Scientist: The target is an HTH cro/C1-type domain from a Polaribacter protein: MLEKNTIEKPQELSDKVLKKIVERRQELGISQTDLAIKLSMTTSGYFKVEKGESKLDLIRLFEIAEFLNIDAKELF

The starting binder is a nanobody, numbered sequentially: QVQLQESGGGLVQPGGSLRLSCAASGRDFSDYSMSWFRQAPGKEREFVATATAISGRTFYADSVQGRFTVSRDNAKNTVYLQMNSLKPEDTAVYYCAIIGPLRSSGSEVYWGQGTQVTVSS

Here is the predicted structure of the unmutated complex.
């Protein structure tokens, strides 16, 4: 196999999802405040989500993907 | 082959209204989101509003919530921005953005040329 299959810890998988969200948001020029409003969060609350310091439920994850037009498969 | 045609900008007094349009052609845009951004002189481009592809939900920047309405007509591949209660701080060049879904192959994003909106007495 040219690419090594790795069993990653849940935290590592979460960090990869968050990194994709951050990179896409920045690429499109969309602020954390823009996303926070849609998710009914404060800007600082959303900032902590992106840093992995606060939890992100599945519904909010899919709302972020919809807002940023990310094919959901790409998150995983 | 993809073409975007923006229209509807102009000069308006505070409290007035404008409606922007952006018609896209040249491919199937059914899974593209249709969005508006703006850029004022000396500032970074900022998000204004989007109409999503999947559910047709609308999202707005805090600064325009309740005053602007984004909508899309999928039969015409056109996104609209109804701008009411305009303020001088809404003065900017407005860009439509037709944003493809991010996949492993990347994302196709098409930007309009921009249309000037000026809100001044």
């Amino acid at each position: 196999m040219l690419e090594k299959n790795t069993i990653e810890k849940p935290q590592e998988l979460s960090d990869k999802v968050l990194k994709k969200i951050v990179e896409r948001r920045q690429e499109l020029g969309i602020s954390q405040t823009d996303l926070a409003i849609k998710l009914s969060m404060t800007t600082s609350g959303y900032f902590k989500v992106e840093k992995g310091e606060s939890k992100l439920d599945l519904i909010r994850l899919f709302e972020i993907a919809e807002f940023l037009n990310i094919d959901a498969k790409e998150l995983f | 082959q993809v073409q975007l045609q923006e229209s509807g900008g102009g000069l308006v007094q505070p409290g007035g209204s404008l409606r922007l349009s952006c018609a896209a052609s040249g491919r199937d845009f059914s899974d593209y989101s249709m969005s508006w951004f703006r850029q004022a002189p000396g500032k970074e481009r900022e998000f204004v509003a989007t109409a999503t592809a999947i559910s047709g939900r609308t999202f707005y920047a805090d600064s325009v919530q309740g005053r602007f309405t984004v909508s899309r007509d999928n039969a015409k591949n056109t996104v609209y921005l109804q701008m009411n209660s305009l303020k001088p701080e809404d003065t900017a060049v407005y860009y439509c953005a037709i944003i493809g879904p991010l996949r492993s192959s990347g994302s196709e994003v098409y930007w309009g040329q921009g249309t000037q909106v000026t809100v001044s007495s």

Where does it sit?

Colleague: Across target helices and loops. The binder's framework covers the target's Leu28, Ile30 and Phe67, CDR2 faces Lys38 and Glu66, and CDR3 runs along Arg24 and Asn69 to Asp71. All structures and binding outcomes here are predictions, with no affinity measurements behind them.

Scientist: Take Y32Q/R57G/P101W. Arg57 in CDR2 forms salt bridges with the target's Glu63 and Glu66, while Tyr32 and Pro101 graze its Asn69. Gain, loss or neutral?

Colleague: A large predicted loss, with no reliable pose. Glycine cannot form those salt bridges, which may matter, but the mutations are not separated.

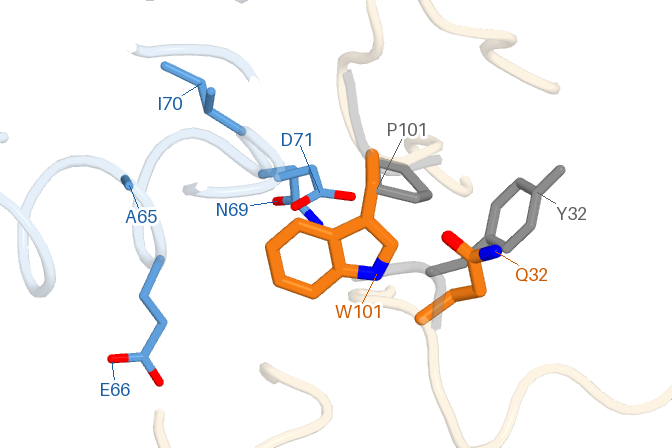
P101W and Y32Q near the target's Glu66, Asn69 and Asp71, with old side chains gray, new ones orange and target residues blue. Throughout, dashed lines are the polar contacts of just the one model drawn; a bond that most other predictions lack is treated as absent in the text.

Scientist: In CDR3, Ser107 hydrogen-bonds to the target's Arg24. Does S107N make a stronger partner than the incumbent, our best design so far?

Colleague: No, a far weaker one is predicted. Asn107 reaches both Arg24 and Glu27, but contacts with the target's Glu66, Phe67 and Asn69 disappear elsewhere. Perhaps the longer side chain shifts the whole binder.

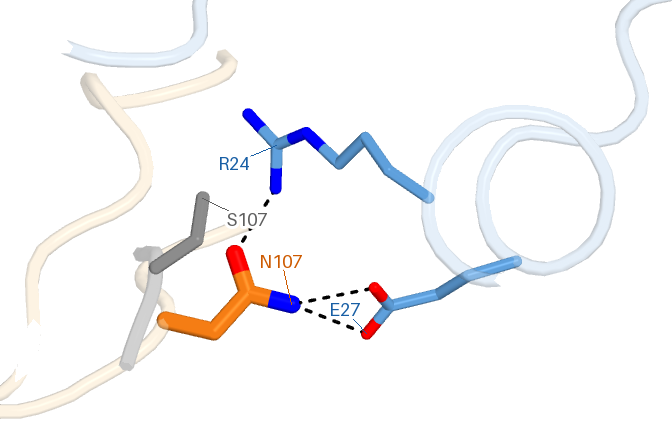
S107N beside the target's Arg24 and Glu27.

Scientist: Phe59 in CDR2 rests against the target's Lys38 and Phe67. How does F59W bind?

Colleague: More tightly in the model, so it becomes the incumbent. Trp59 keeps those neighbours and reaches the target's Glu63, presumably because its larger ring covers more surface.

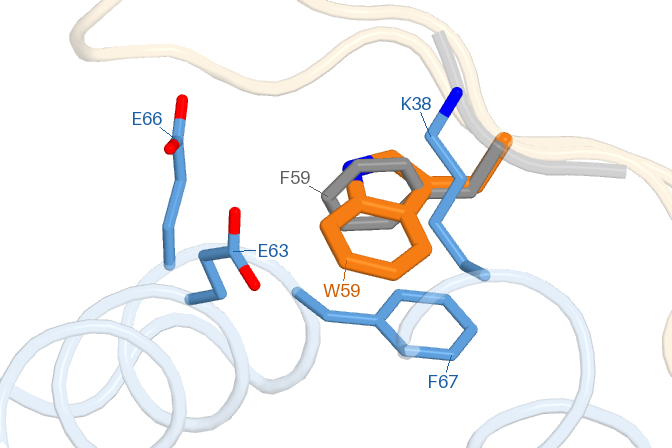
F59W with the target's Lys38, Glu63 and Phe67.

Scientist: Thr58 brushes the target's Lys38. Gly100's backbone bonds to its Arg24, and Leu102 lies against Arg24 and Ile70, pairing backbones with Asn69 and Asp71. How does T58R/G100V/L102N compare?

Colleague: Predicted binding is much worse, and no convincing pose emerges. Asparagine gives up a hydrophobic side chain and valine restricts the loop; either could contribute, as could the arginine.

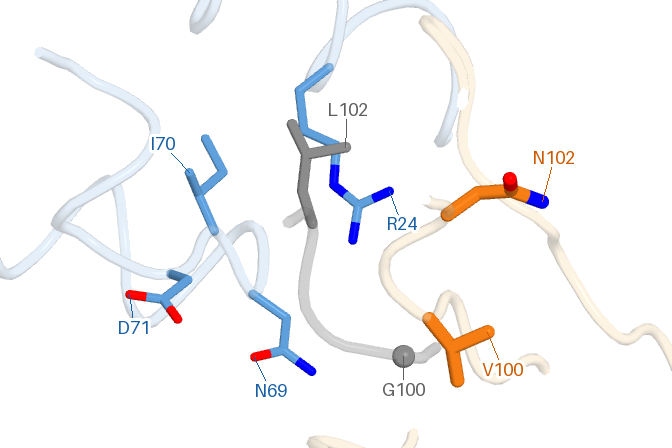
L102N and G100V laid onto the earlier design's pose, near the target's Arg24, Asn69 and Ile70.

Scientist: Ile54 in CDR2 only skims the target's Glu66. What label does I54S get?

Colleague: Neutral, by prediction, so Ile54 stays. Ser54 hydrogen-bonds to Glu66, but the binder's Thr52 and Ser55 stop doing so, which looks like a simple exchange of partners.

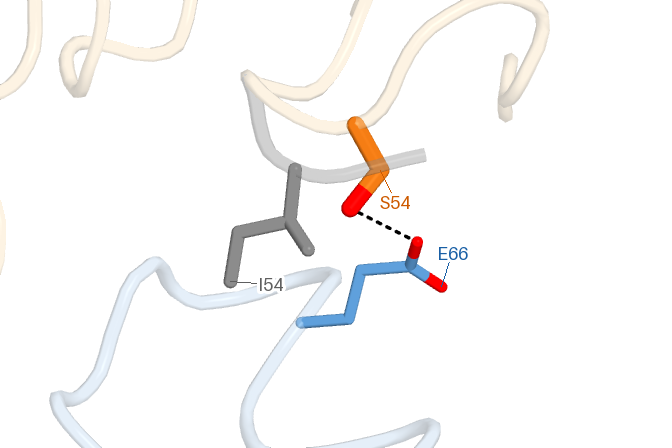
I54S beside the target's Glu66.

Scientist: Leu102 lies on the target's Arg24 and Ile70, and Val109 just reaches its Leu28. Is L102W/V109I a stronger partner?

Colleague: Yes, a stronger one is predicted, and both mutations carry forward. Trp102 keeps the backbone pairing and extends to the target's Lys20 and Glu74, while Ile109 settles against Glu27 and Leu28. Larger hydrophobic groups plausibly cover the nonpolar stems of those side chains, though the credit cannot be divided.

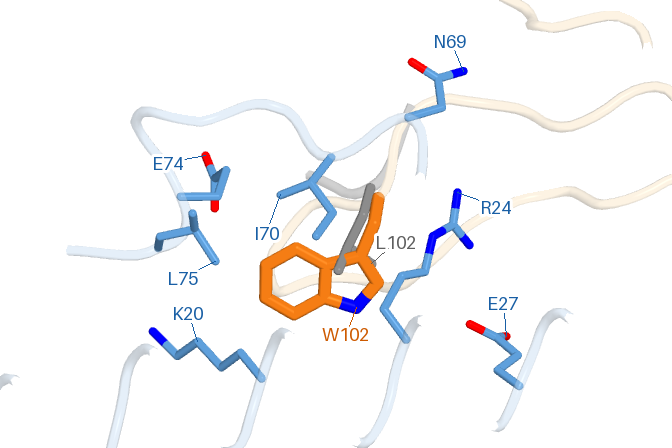
L102W among the target's Lys20, Arg24, Ile70 and Glu74.

Scientist: Ile99 contacts the target's Leu28 and Asn69, Arg103 forms a salt bridge with its Asp71, and Ile109 meets Glu27 and Leu28. Describe I99M/R103K/I109A.

Colleague: It is expected to bind far more weakly, without a dependable pose. Lysine preserves the charge, but both isoleucines covering Leu28 are replaced, which may loosen that hydrophobic patch.

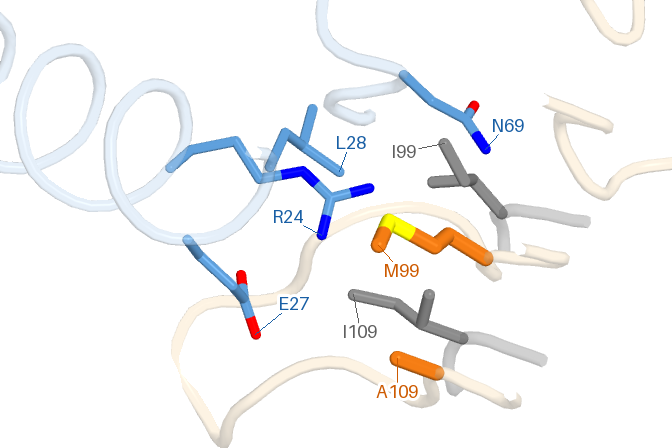
I99M and I109A around the target's Glu27 and Leu28.

Scientist: Ser33 in CDR1 touches the target's Asn69, Trp59 lies against its Lys38 and Phe67, and Pro101 grazes Arg24 and Asn69. How does S33N/W59T/P101K compare?

Colleague: It binds better in the prediction and becomes the incumbent. Asn33 hydrogen-bonds to the target's backbone at Glu66 and Phe67. Thr59 keeps its neighbours and bonds to Lys38, so a ring is apparently optional there. Lys101 bonds to Asn69 and lies beside the oppositely charged Asp71. Any of these could help.

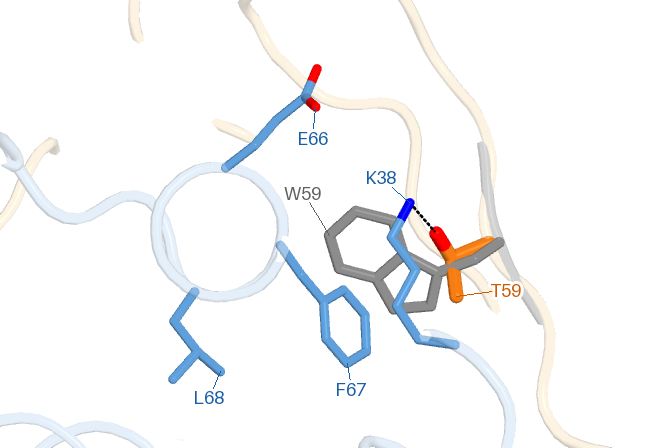
W59T next to the target's Lys38 and Phe67.

Scientist: Asn33 has those backbone bonds, Thr52 bonds to the target's Glu66, and Lys101 to its Asn69. Gain, loss or neutral for N33V/T52H/K101I?

Colleague: A large computed loss. All those side-chain bonds vanish, and the framework loses contacts with the target's Leu28 and Ile30. Valine and isoleucine lack hydrogen-bonding groups, and histidine may fit poorly.

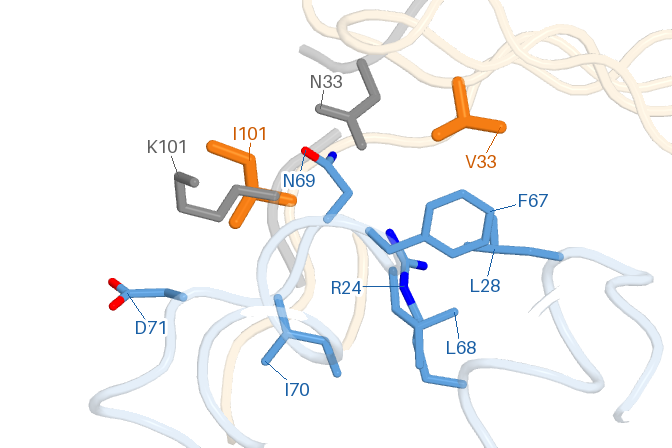
K101I and N33V near the target's Phe67, Asn69 and Asp71.

Scientist: Asp31's backbone bonds to the target's Asn69, and Ser55 now scarcely meets its Glu66. Is D31S/S55A a stronger partner?

Colleague: No, an equivalent one is predicted, and the incumbent stands. Ser31 keeps the backbone bond and Ala55 makes no lasting contact, so neither original side chain seems to contribute much.

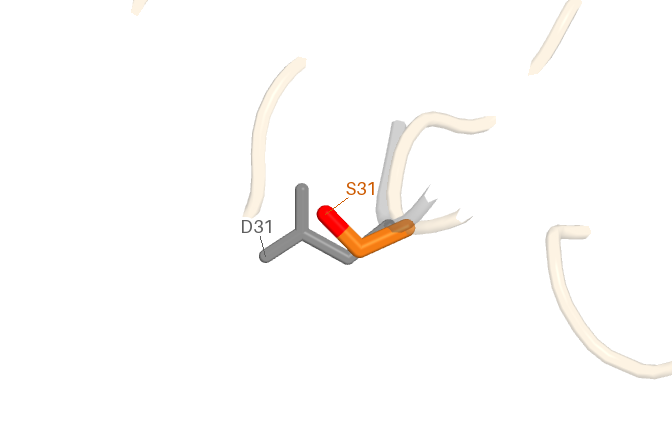
D31S, with no target residue close enough to be drawn.

Scientist: Asn33 bonds to the target's backbone at Glu66 and Phe67. How does N33E bind?

Colleague: Far more weakly, the model says. Glu33 bonds to the target's Asn69 instead, and the binder's Phe37 and Phe47 lose contacts. Asparagine's amide can donate hydrogen bonds to backbone carbonyls, whereas a carboxylate cannot, which is the likely explanation.

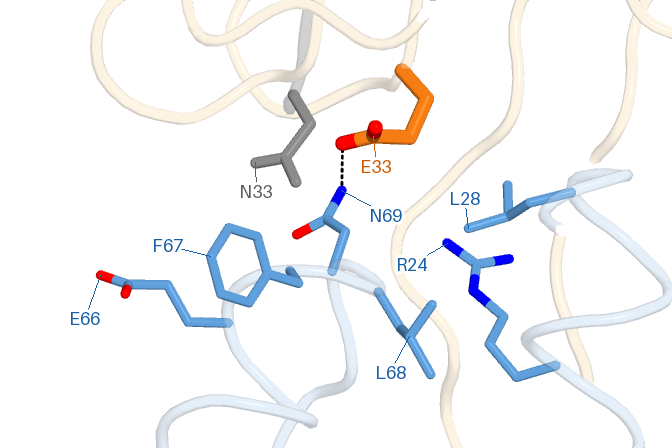
N33E near the target's Glu66, Phe67 and Asn69.

Scientist: Thr52 bonds to the target's Glu66, Ser55 skims it, and Gly100's backbone bonds to its Arg24. How does T52S/S55T/G100S compare?

Colleague: Much worse in predicted binding. Ser52 loses Glu66, and Thr55 stays marginal. Ser100 adds a backbone bond to the target's Asn69, while Lys101 loses its bond there. Even small substitutions may unsettle these loops, but none is isolated.

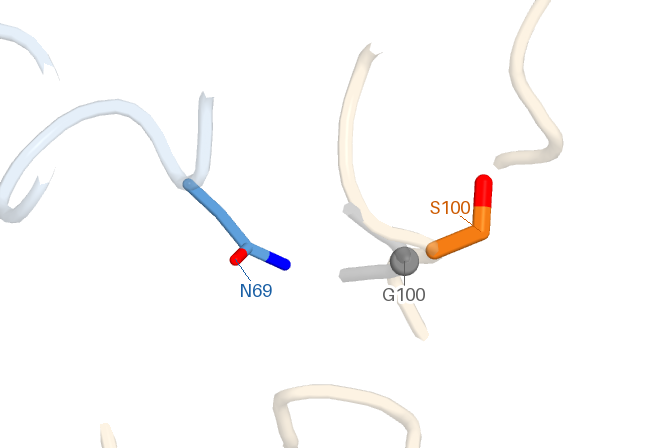
G100S beside the target's Asn69.

Scientist: Arg57 pairs with the target's Glu66, though close to its like-charged Lys38, and Ile99 covers its Leu28. What is the label for R57H/I99E?

Colleague: A heavy predicted loss, with no trustworthy pose. Mostly neutral histidine probably forfeits the salt bridge, and glutamate would put a charge against leucine.

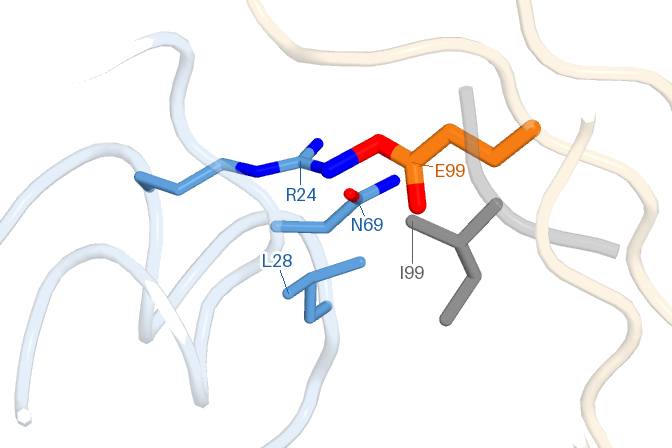
I99E near the target's Arg24, Leu28 and Asn69.

Scientist: Asn33 holds the target's backbone, Ile99 meets its Leu28, and Arg103 pairs with its Asp71. Is N33I/I99Q/R103T a stronger partner?

Colleague: No, a far weaker one by prediction, and its placement is uncertain. It removes a hydrogen-bond donor, a hydrophobic side chain and a positive charge together, so the cause is unresolved.

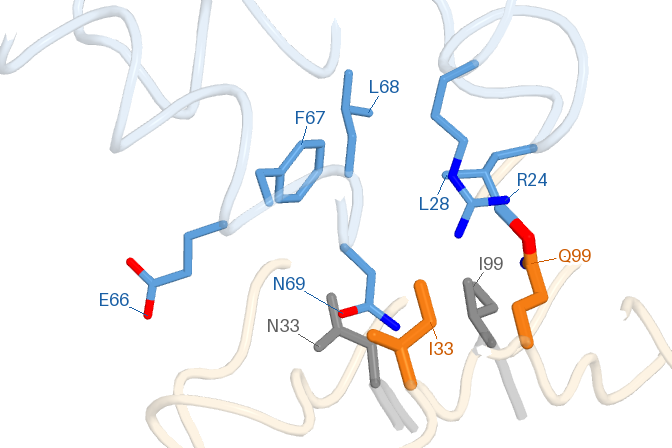
N33I and I99Q near the target's Leu28, Glu66 and Phe67.

Scientist: Asn33 bonds to the target's backbone, Thr50 touches its Phe67, and Trp102 spans Lys20, Arg24, Ile70 and Glu74. Describe N33S/T50L/W102K.

Colleague: Its modelled binding is much weaker. Ser33 loses the backbone bonds, and Leu50 hardly meets Phe67. Lys102 retains backbone pairing but loses Lys20 and Glu74, and its charge may be unwelcome beside Arg24.

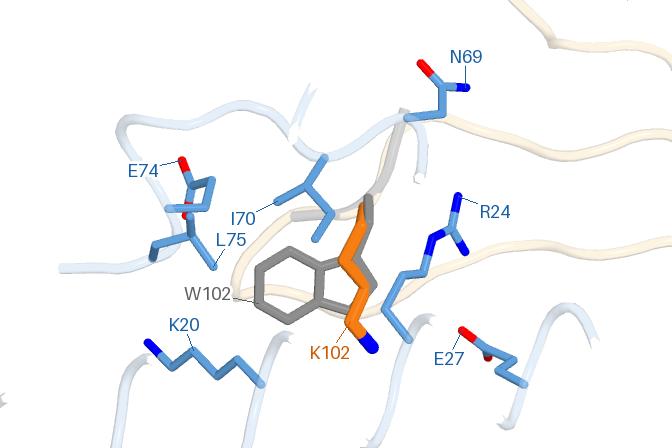
W102K among the target's Lys20, Arg24, Ile70 and Glu74.

Scientist: Ser55 skims the target's Glu66, and Ile99 contacts its Leu28 and Asn69. How does S55T/I99F compare?

Colleague: It is predicted to bind much worse. Thr55 bonds to Glu66 and Phe99 additionally reaches the target's Leu68, while Lys101 loses its bond to Asn69. These contacts do not readily explain so large a drop.

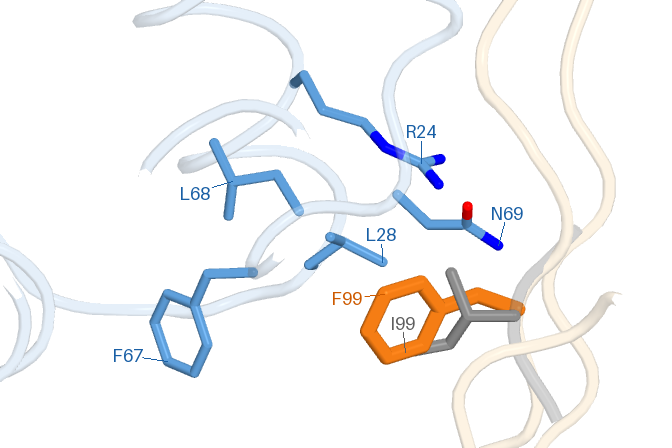
I99F near the target's Leu28, Leu68 and Asn69.

Scientist: Gly100 bonds through its backbone to the target's Arg24. Gain, loss or neutral for G100H?

Colleague: A large predicted loss. That bond survives, but Lys101 again loses its bond to the target's Asn69. Since the valine and serine mutants also fare badly, albeit with other mutations, the loop may need glycine's small size or flexibility.

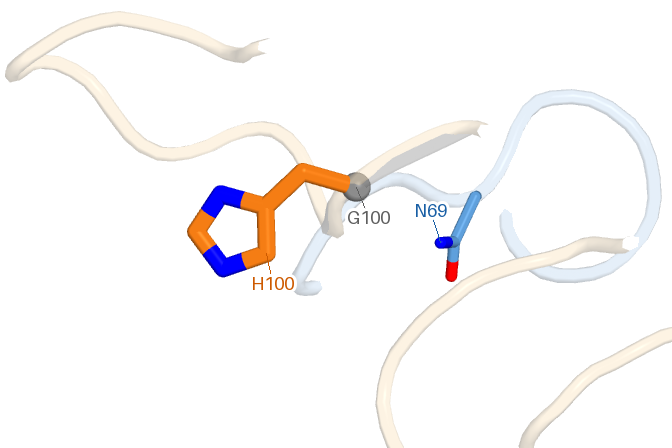
G100H beside the target's Asn69.

Scientist: Which design is best overall?

Colleague: The one carrying S33N/F59T/P101K/L102W/V109I, predicted to bind far better than the start, with a confidently modelled interface: QVQLQESGGGLVQPGGSLRLSCAASGRDFSDYNMSWFRQAPGKEREFVATATAISGRTTYADSVQGRFTVSRDNAKNTVYLQMNSLKPEDTAVYYCAIIGKWRSSGSEIYWGQGTQVTVSS

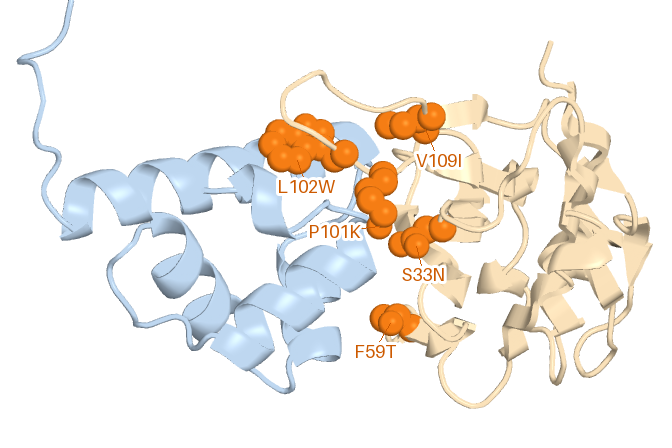
The final complex, target pale blue and binder pale orange, with side chains that differ from the start as orange spheres.

Scientist: What does this target want from a binder?

Colleague: The predictions favor hydrophobic cover for its Leu28, Ile30 and Phe67, supplied by the binder's Phe37, Phe47, Ile99 and Ile109. They favor a large hydrophobic residue at binder position 102, its backbone paired with the target's Asn69 and Asp71. Around these, the binder's Asn33 bonds to target backbone, Thr52 and Arg57 engage Glu66, and Lys101 and Arg103 flank Asp71. Position 59 accepts a ring or threonine, while 31 and 54 tolerate serine.

The clearest things to avoid are glutamate at 33, histidine at 100 and asparagine at 107. Every mutant replacing Ile99 also scores poorly, though always alongside other mutations. An added hydrogen bond is no guarantee of better predicted binding when existing contacts give way.